Designing a nanobody against an SMI1/KNR4 family protein

A tryptophan in a surface loop marks this site on the target, an SMI1/KNR4 family protein from Gammaproteobacteria. The site also offers phenylalanines, leucines and prolines, along with loops rich in acidic residues.

The target sequence is MSIEKEAREFKEKTGIELPVSLVELYKEKGNGGFGPDCGMLGIITGHKTDLDDSILSLYQSFCSGDPDDPNWVWPKELVPFIHVGCAIHYCIDSTSSASSVIEFDPTDYASEVGPKDHFREVCPSFMEWVASNV

The starting nanobody is QVQLVESGGGLVQAGGSLRLSCAASGSISGAIFTGWYRQAPGKQRELVAAIIGGRVLYYADSVKGRFTLSRDNAKNTVYLQMNSLKPEDTAVYYCNVNGSDDYWGQGTQVTVSS

Predicted complex (target, then binder):
Amino acid sequence: MSIEKEAREFKEKTGIELPVSLVELYKEKGNGGFGPDCGMLGIITGHKTDLDDSILSLYQSFCSGDPDDPNWVWPKELVPFIHVGCAIHYCIDSTSSASSVIEFDPTDYASEVGPKDHFREVCPSFMEWVASNV
Amino acid sequence: QVQLVESGGGLVQAGGSLRLSCAASGSISGAIFTGWYRQAPGKQRELVAAIIGGRVLYYADSVKGRFTLSRDNAKNTVYLQMNSLKPEDTAVYYCNVNGSDDYWGQGTQVTVSS
Repeated sequence: MSIEKEAREFKEKTGIELPVSLVELYKEKGNGGFGPDCGMLGIITGHKTDLDDSILSLYQSFCSGDPDDPNWVWPKELVPFIHVGCAIHYCIDSTSSASSVIEFDPTDYASEVGPKDHFREVCPSFMEWVASNV
Repeated sequence: QVQLVESGGGLVQAGGSLRLSCAASGSISGAIFTGWYRQAPGKQRELVAAIIGGRVLYYADSVKGRFTLSRDNAKNTVYLQMNSLKPEDTAVYYCNVNGSDDYWGQGTQVTVSS
């Protein structure tokens, strides 16, 4: 399946349009498996996590959350594209013009006290992140 | 307020198995993060396995294929099945549930003899 076909299927299944910068990168480099850490994830097929997740399956898992917890709400615009270790994922913000890169850290550092901020911006532009890391 | 109680630790020979349990006094199904950490003497605490949003999404490289994390929401209990144990797995194992508050168990000792 072509990258364009997978990006179209992603939108059909999620309602989210993948940023053009990500789609064009994948057309150039392949359906994941390149880049830092454990490798960029394939959109639907291609490179997967050790637990067999693609961008799509991971996004759907985060959006589904726990059906018994109405307080679990995944920000719909955030699309995970790489696992960077220790359960930390980087996401692309599909609604920002530069497509910011947002870190999702579900873990707790032992010394931290108070409410957790599981999200932080690590790069204001996906293309800038790519230039430094891919 | 949720209280976490670990059990199932002990002394076992290399190649053996143990099943750790972490029983919660209340619902843990709403936690964004549920996981097991371990800490060996003189070492930093490390994340072993984690459930994020209802699915297991992390295992440390050192335990992949040997450890299995699961959760039973009806019993408010999280399990870590540890197979093919090695002396390097010797540590205190802690369960952690992170939701609106951050909860830790007291720890359970696992000792693997050669």

Every complex described here is a computed model, and every outcome is predicted from those models rather than measured. Residues are numbered sequentially along each chain, not by an antibody scheme.

At the start, the binder's CDR1 loop sets Ile32 against that tryptophan, target Trp72, as well as target Phe104 and His118. CDR2 supplies further nonpolar contacts, while binder Arg55, Lys64 and Arg71 form salt bridges with target Asp53, Asp50 and Asp66, respectively. Each variant is made from, and compared with, the best design so far, called the working design.

Q: Binder Asp101, in CDR3, has no lasting contact with the target. What does changing Asp101 to Gly do?

A: It is predicted to be helpful, and it enters the working design. Gly101 finds no steady partner either. Elsewhere, the backbone of binder Arg55 gains a hydrogen bond to target Ser61, and binder Ile32 leaves target His118. Shedding a negative charge near an acidic target may help, as may a more flexible loop.

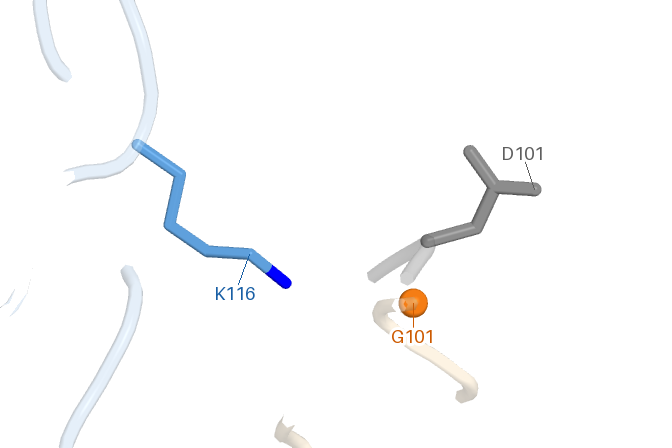
Binder Asp101 to Gly is shown with target Lys116, with the old side chain in gray, the new in orange and target residues in blue. Only one of the repeated predictions is pictured each time, with dashes for its possible hydrogen bonds; the text follows the consensus of the predictions, so the two can differ.

Q: Next door, binder Ser100 rests against target Asn71. How does Ser100 to Gly fare?

A: Predicted binding is essentially unchanged, and the working design keeps serine. Glycine gives up the contact with target Asn71, which suggests that it is worth little.

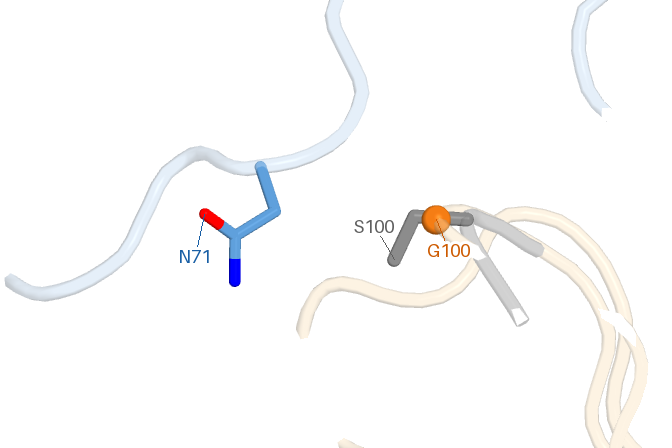
Binder Ser100 to Gly, with target Asn71.

Q: In the binder's CDR2, Gly53 grazes target Ser61 and Ser64, and Tyr59 lies on target Leu51. In CDR3, Asn98 brushes target residues including Pro106, Thr107 and Asp108. What about combining Gly53 to Lys, Tyr59 to Asn and Asn98 to Asp?

A: The combination is predicted to be very damaging and is dropped. No reliable binding arrangement emerges. Losing an aromatic contact or bringing an acid near target Asp108 could contribute, but the effects cannot be separated.

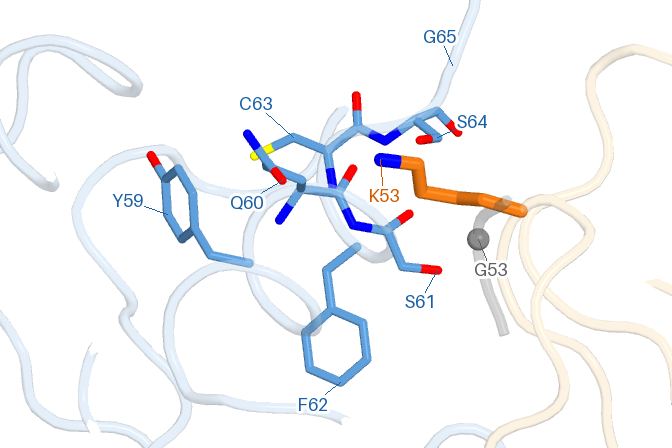
Binder Gly53 to Lys, overlaid on the earlier design's pose, with target residues Tyr59 through Gly65.

Q: Binder Phe33, in CDR1, lies against target Pro106 and Thr107. What follows from Phe33 to Arg?

A: This variant is expected to be a far weaker binder, so phenylalanine stays. Its placement on the target becomes uncertain. Aromatic rings fit well against proline, and a flexible, charged arginine probably cannot supply that surface.

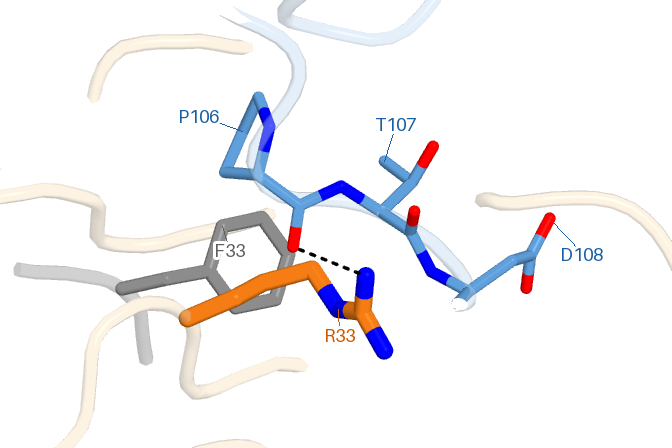
Binder Phe33 to Arg, with target Pro106, Thr107 and Asp108.

Q: Binder Arg55, in CDR2, pairs with target Asp53 and makes hydrogen bonds with target Ser57 and Ser61, while binder Asn98 has only glancing contacts. What happens with Arg55 to Thr plus Asn98 to Arg?

A: Predicted binding is sharply reduced, and neither change is kept. The modelled complex is too uncertain to show new contacts. Threonine cannot form the salt bridge and arginine may crowd position 98, so either could be responsible.

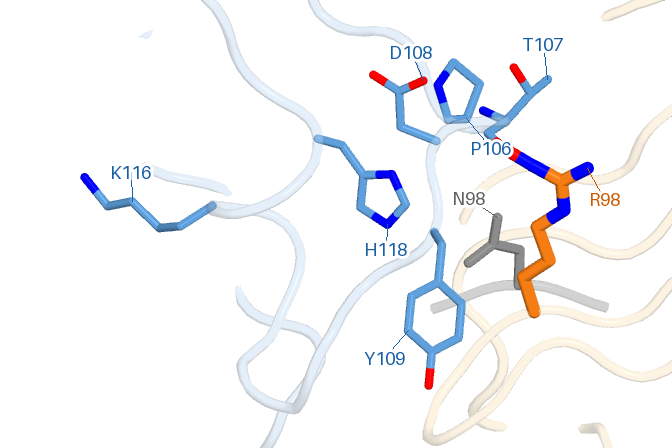
Binder Asn98 to Arg, with target Pro106 through Tyr109, Lys116 and His118.

Q: In CDR3, binder Gly99 skims target Lys116 and His118, and binder Asp102 sits near the similarly charged target Asp108. What is the effect of Gly99 to Lys with Asp102 to Ser?

A: The pair is predicted to be advantageous, and both join the working design. Lys99 has no steady partner, and Ser102 just reaches target Tyr109. The binder shifts, so its Ile32 gains target Pro106, Pro115 and His118, while its CDR2 loses some contacts with target Ser61 and Phe62. Relief of charge repulsion is a plausible reason, though neither change is tested alone.

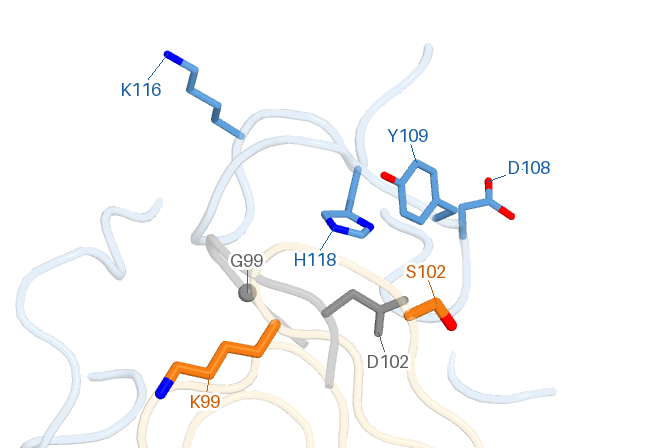
Binder Asp102 to Ser and Gly99 to Lys, with target Asp108, Tyr109, Lys116 and His118.

Q: Binder Gly53 now lies at the edge of target Asp66 and Trp72. How does Gly53 to Leu compare?

A: It is predicted to be harmless, with no clear gain, so glycine remains. Leucine settles against target Phe62, Gly65 and Trp72, and binder Ser29 meets target Asp68, but binder Ile32 loses target Pro115. The gains and losses may cancel.

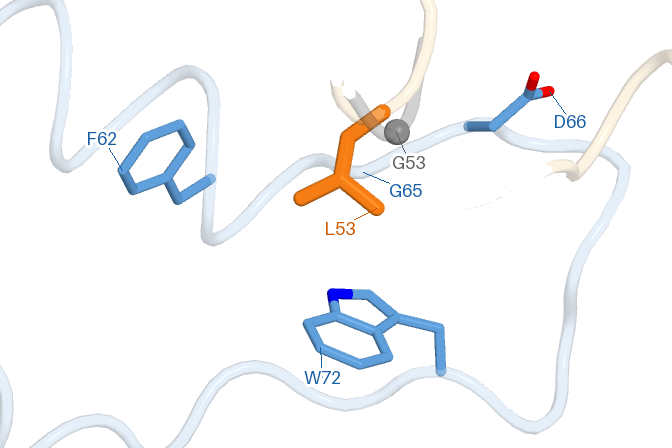
Binder Gly53 to Leu, with target Phe62, Gly65, Asp66 and Trp72.

Q: Binder Tyr58, in CDR2, covers target His83, Cys86 and Ala87. What comes of Tyr58 to Ala?

A: A much weaker binder is expected, and tyrosine is retained. Alanine reaches only target Ala87, probably leaving a gap where the ring meets the other two residues.

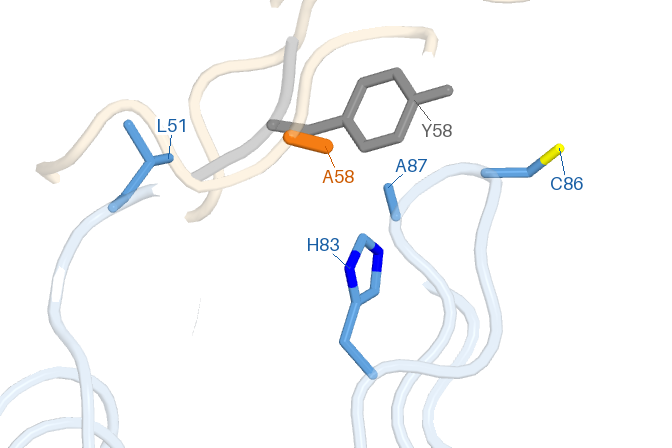
Binder Tyr58 to Ala, with target Leu51, His83, Cys86 and Ala87.

Q: Binder Ile52, in CDR2, nestles among target Ala87, Phe104 and Pro106, and its neighbour Gly53 grazes target Asp66 and Trp72. What do Ile52 to Pro and Gly53 to Trp do together?

A: They are predicted to be severely harmful and are discarded. The binder has no convincing position on the target. Proline may distort the loop and tryptophan may be too large, but their shares in the loss are unknown.

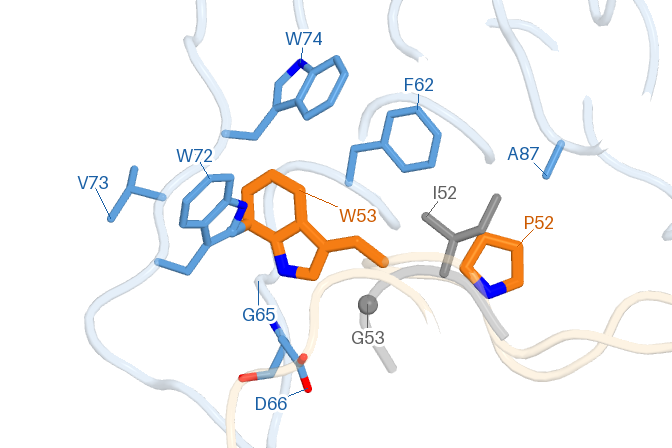
Binder Gly53 to Trp and Ile52 to Pro, with target residues including Phe62, Trp72, Trp74 and Ala87.

Q: Returning to the binder's ring on target Pro106 and Thr107, what about Phe33 to Val?

A: Predicted binding is greatly reduced, and phenylalanine stays. Valine still touches both residues, while binder Ile32 trades target Phe104 for Gly114. Together with the arginine result, this suggests that the position needs a broad, flat nonpolar surface.

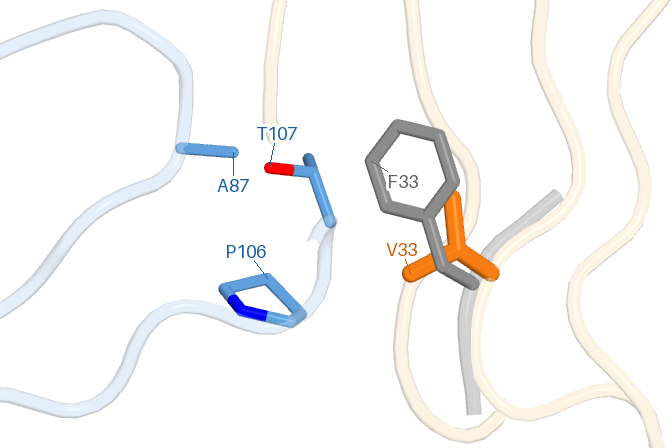
Binder Phe33 to Val, with target Ala87, Pro106 and Thr107.

Q: Light contacts link binder Gly53 to target Asp66 and Trp72, binder Ser100 to target Ala110 and Val113, and binder Ser102 to target Tyr109. How do Gly53 to Leu, Ser100 to Gly and Ser102 to Lys combine?

A: The set is predicted to be harmful and is not adopted. Leu53 lies on target Phe62, Trp72 and Trp74, and Gly100 has no lasting contact. Lys102 hydrogen bonds to the backbone of target Thr107 and leans on target Tyr109. Binder Ser29 gains target Asp68, and binder Ile32 loses target Pro115. These contacts do not readily explain the decline.

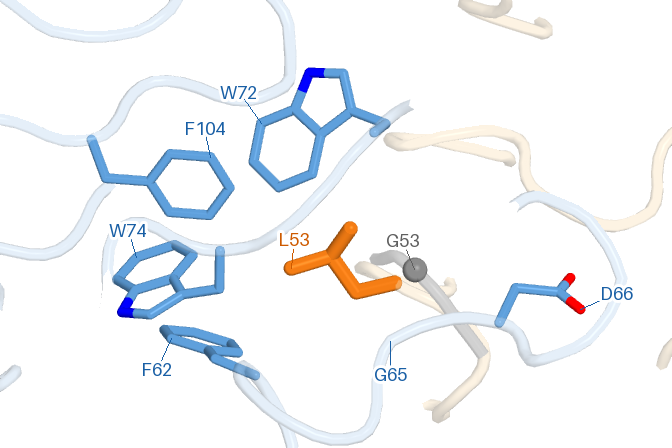
Binder Gly53 to Leu, with target residues including Phe62, Trp72, Trp74 and Phe104.

Q: In the working design, binder Asn98 hydrogen bonds to the backbone of target Pro106 and Thr107. What does Asn98 to Tyr bring?

A: The change is predicted to be highly damaging and is set aside. Tyrosine gives up those bonds to lie against target Lys116 and His118, and binder Ile32 loses target Pro115. The ring may be too bulky for the space asparagine occupies.

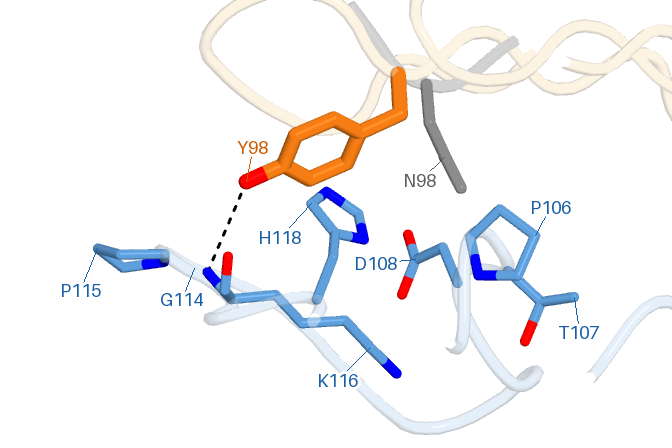
Binder Asn98 to Tyr, with target residues including Pro106, Thr107, Pro115, Lys116 and His118.

Q: The backbone of binder Gly30, in CDR1, hydrogen bonds to target Asp66, while binder Ser100 brushes target Ala110 and Val113. What results from Gly30 to Tyr and Ser100 to Phe?

A: This is expected to be a far weaker binder, so neither is kept. Tyr30 rests on target Asp68 without the old hydrogen bond, and Phe100 only grazes target Asn71 and Tyr109. Binder Ile32 loses target Phe104. Either new ring may push the loops out of place.

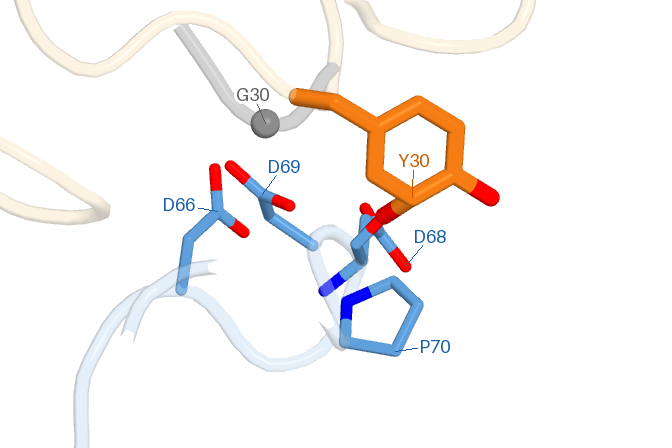
Binder Gly30 to Tyr, with target Asp66, Asp68, Asp69 and Pro70.

Q: Binder Tyr58 still spans target His83, Cys86 and Ala87. How does Tyr58 to Met do?

A: Predicted binding is reduced, and tyrosine remains. Methionine holds target His83 and Ala87 but misses Cys86. The loss is smaller than with alanine, consistent with a position that rewards fuller coverage of this patch.

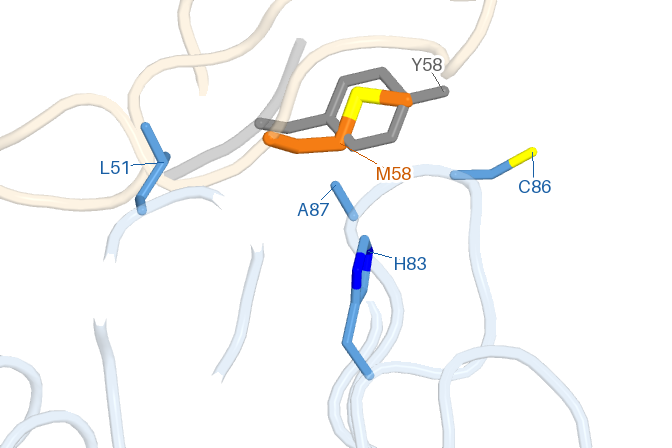
Binder Tyr58 to Met, with target Leu51, His83, Cys86 and Ala87.

Q: Binder Asn98 bonds to the target backbone at Pro106 and Thr107, binder Ser100 skims target Ala110 and Val113, and binder Ser102 skims target Tyr109. What about Asn98 to Val, Ser100 to Gly and Ser102 to Lys?

A: Predicted binding is improved, and all three enter the working design. Val98 sits against target Thr107, Gly100 lightly follows target Ala110 through Val113, and Lys102 hydrogen bonds to the backbone of target Thr107. A compact residue at 98 and added positive charge may suit this acidic loop. The same glycine and lysine appear in the unfavorable variant with Leu53, which hints that valine matters, but it is never tested alone.

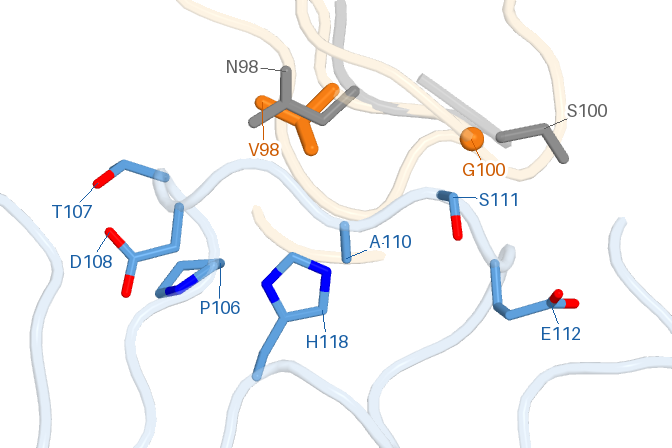
Binder Asn98 to Val and Ser100 to Gly, with target residues including Pro106, Thr107, Ala110 and Glu112.

Q: Binder Ile32 now contacts target Trp72, Phe104, Pro106, Pro115 and His118. Binder Gly53 grazes target Gly65, Asp66 and Trp72, and binder Gly100 borders target Ala110 through Val113. What follows from Ile32 to Arg, Gly53 to Pro and Gly100 to Asp?

A: A weaker binder is expected, and the working design stands. Arg32 keeps only target Trp72 and His118, Pro53 meets target Asp69 and Trp72, and Asp100 brushes target Tyr109. CDR2 gains contacts with target Phe62 and Ala87, but its Ile52 leaves target Ala87 and Phe104, and binder Gly30 loses its bond to target Asp66. Disturbed nonpolar packing is a likely cost, though no single change can be blamed.

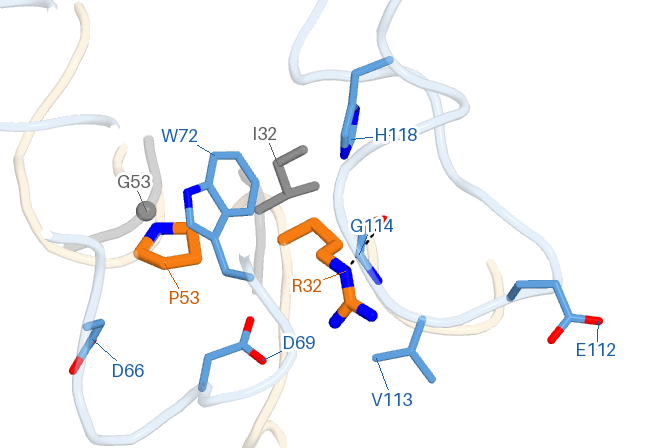
Binder Ile32 to Arg and Gly53 to Pro, with target residues including Asp66, Asp69, Trp72 and His118.

Q: In the binder's CDR2, Gly53 lies near target Gly65, Asp66 and Trp72, while Val56 grazes target Leu51 and Tyr59 rests on it. How do Gly53 to Val, Val56 to Thr and Tyr59 to Pro fare?

A: Together they are predicted to be very harmful, and none is carried forward. No dependable model of the complex results. Proline removes a ring and may disrupt the binder's backbone, although the other changes could contribute.

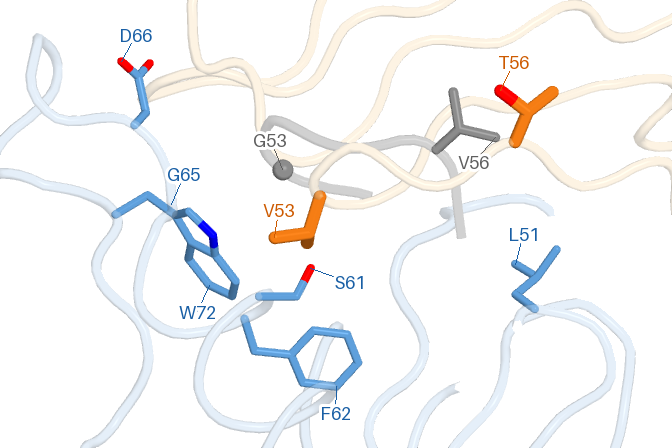
Binder Gly53 to Val and Val56 to Thr, with target residues including Leu51, Phe62, Asp66 and Trp72.

Q: Binder Gly101 now shares a backbone hydrogen bond with target Ala110. What does Gly101 to Ser do?

A: It is predicted to be damaging, so glycine stays. Serine loses the bond and only skims target Tyr109 and Ala110. Since glycine also outperforms aspartate here, the loop may fit best with no side chain at this position.

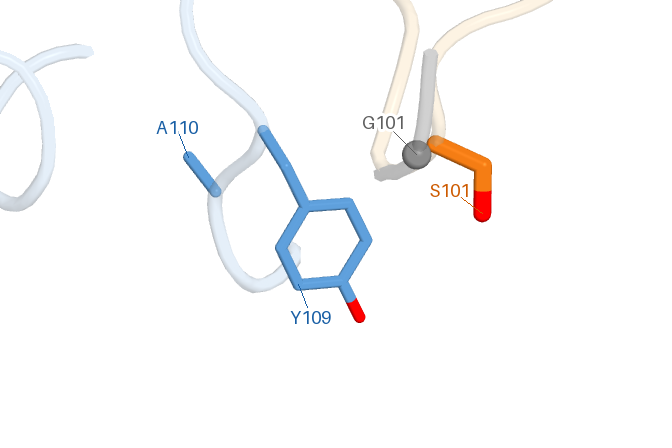
Binder Gly101 to Ser, with target Tyr109 and Ala110.

The best design overall is QVQLVESGGGLVQAGGSLRLSCAASGSISGAIFTGWYRQAPGKQRELVAAIIGGRVLYYADSVKGRFTLSRDNAKNTVYLQMNSLKPEDTAVYYCNVVKGGKYWGQGTQVTVSS

It carries Asn98 to Val, Gly99 to Lys, Ser100 to Gly, Asp101 to Gly and Asp102 to Lys, all in CDR3. It is expected to be a far stronger binder than the starting nanobody, and its interface is modelled with confidence.

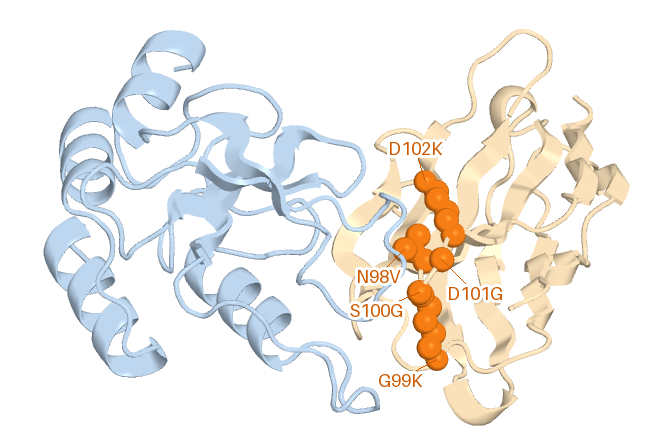
The whole final complex, with the target in pale blue, the binder in pale orange and side chains that differ from the start as orange spheres.

For this target, the predictions favor a nonpolar core supplied by CDR1 and CDR2. The clearest evidence is for aromatic rings at binder Phe33, against target Pro106 and Thr107, and binder Tyr58, across target His83, Cys86 and Ala87. Binder Ile32 and Ile52 place branched side chains around target Phe104, binder Tyr59 covers target Leu51, and binder Arg55 pairs with target Asp53, though these are changed only in combinations. The salt bridges from binder Lys64 and Arg71 persist but go untested.

In CDR3, the predictions favor a loop without its aspartates, with a compact residue at 98, glycine at 101 and, as parts of combined changes, glycine at 100 and lysines at 99 and 102. They argue against giving up the rings at 33 and 58, adding bulk at 98, and combinations that put proline into CDR2. Extra contact, such as leucine makes at 53, does not by itself improve predicted binding.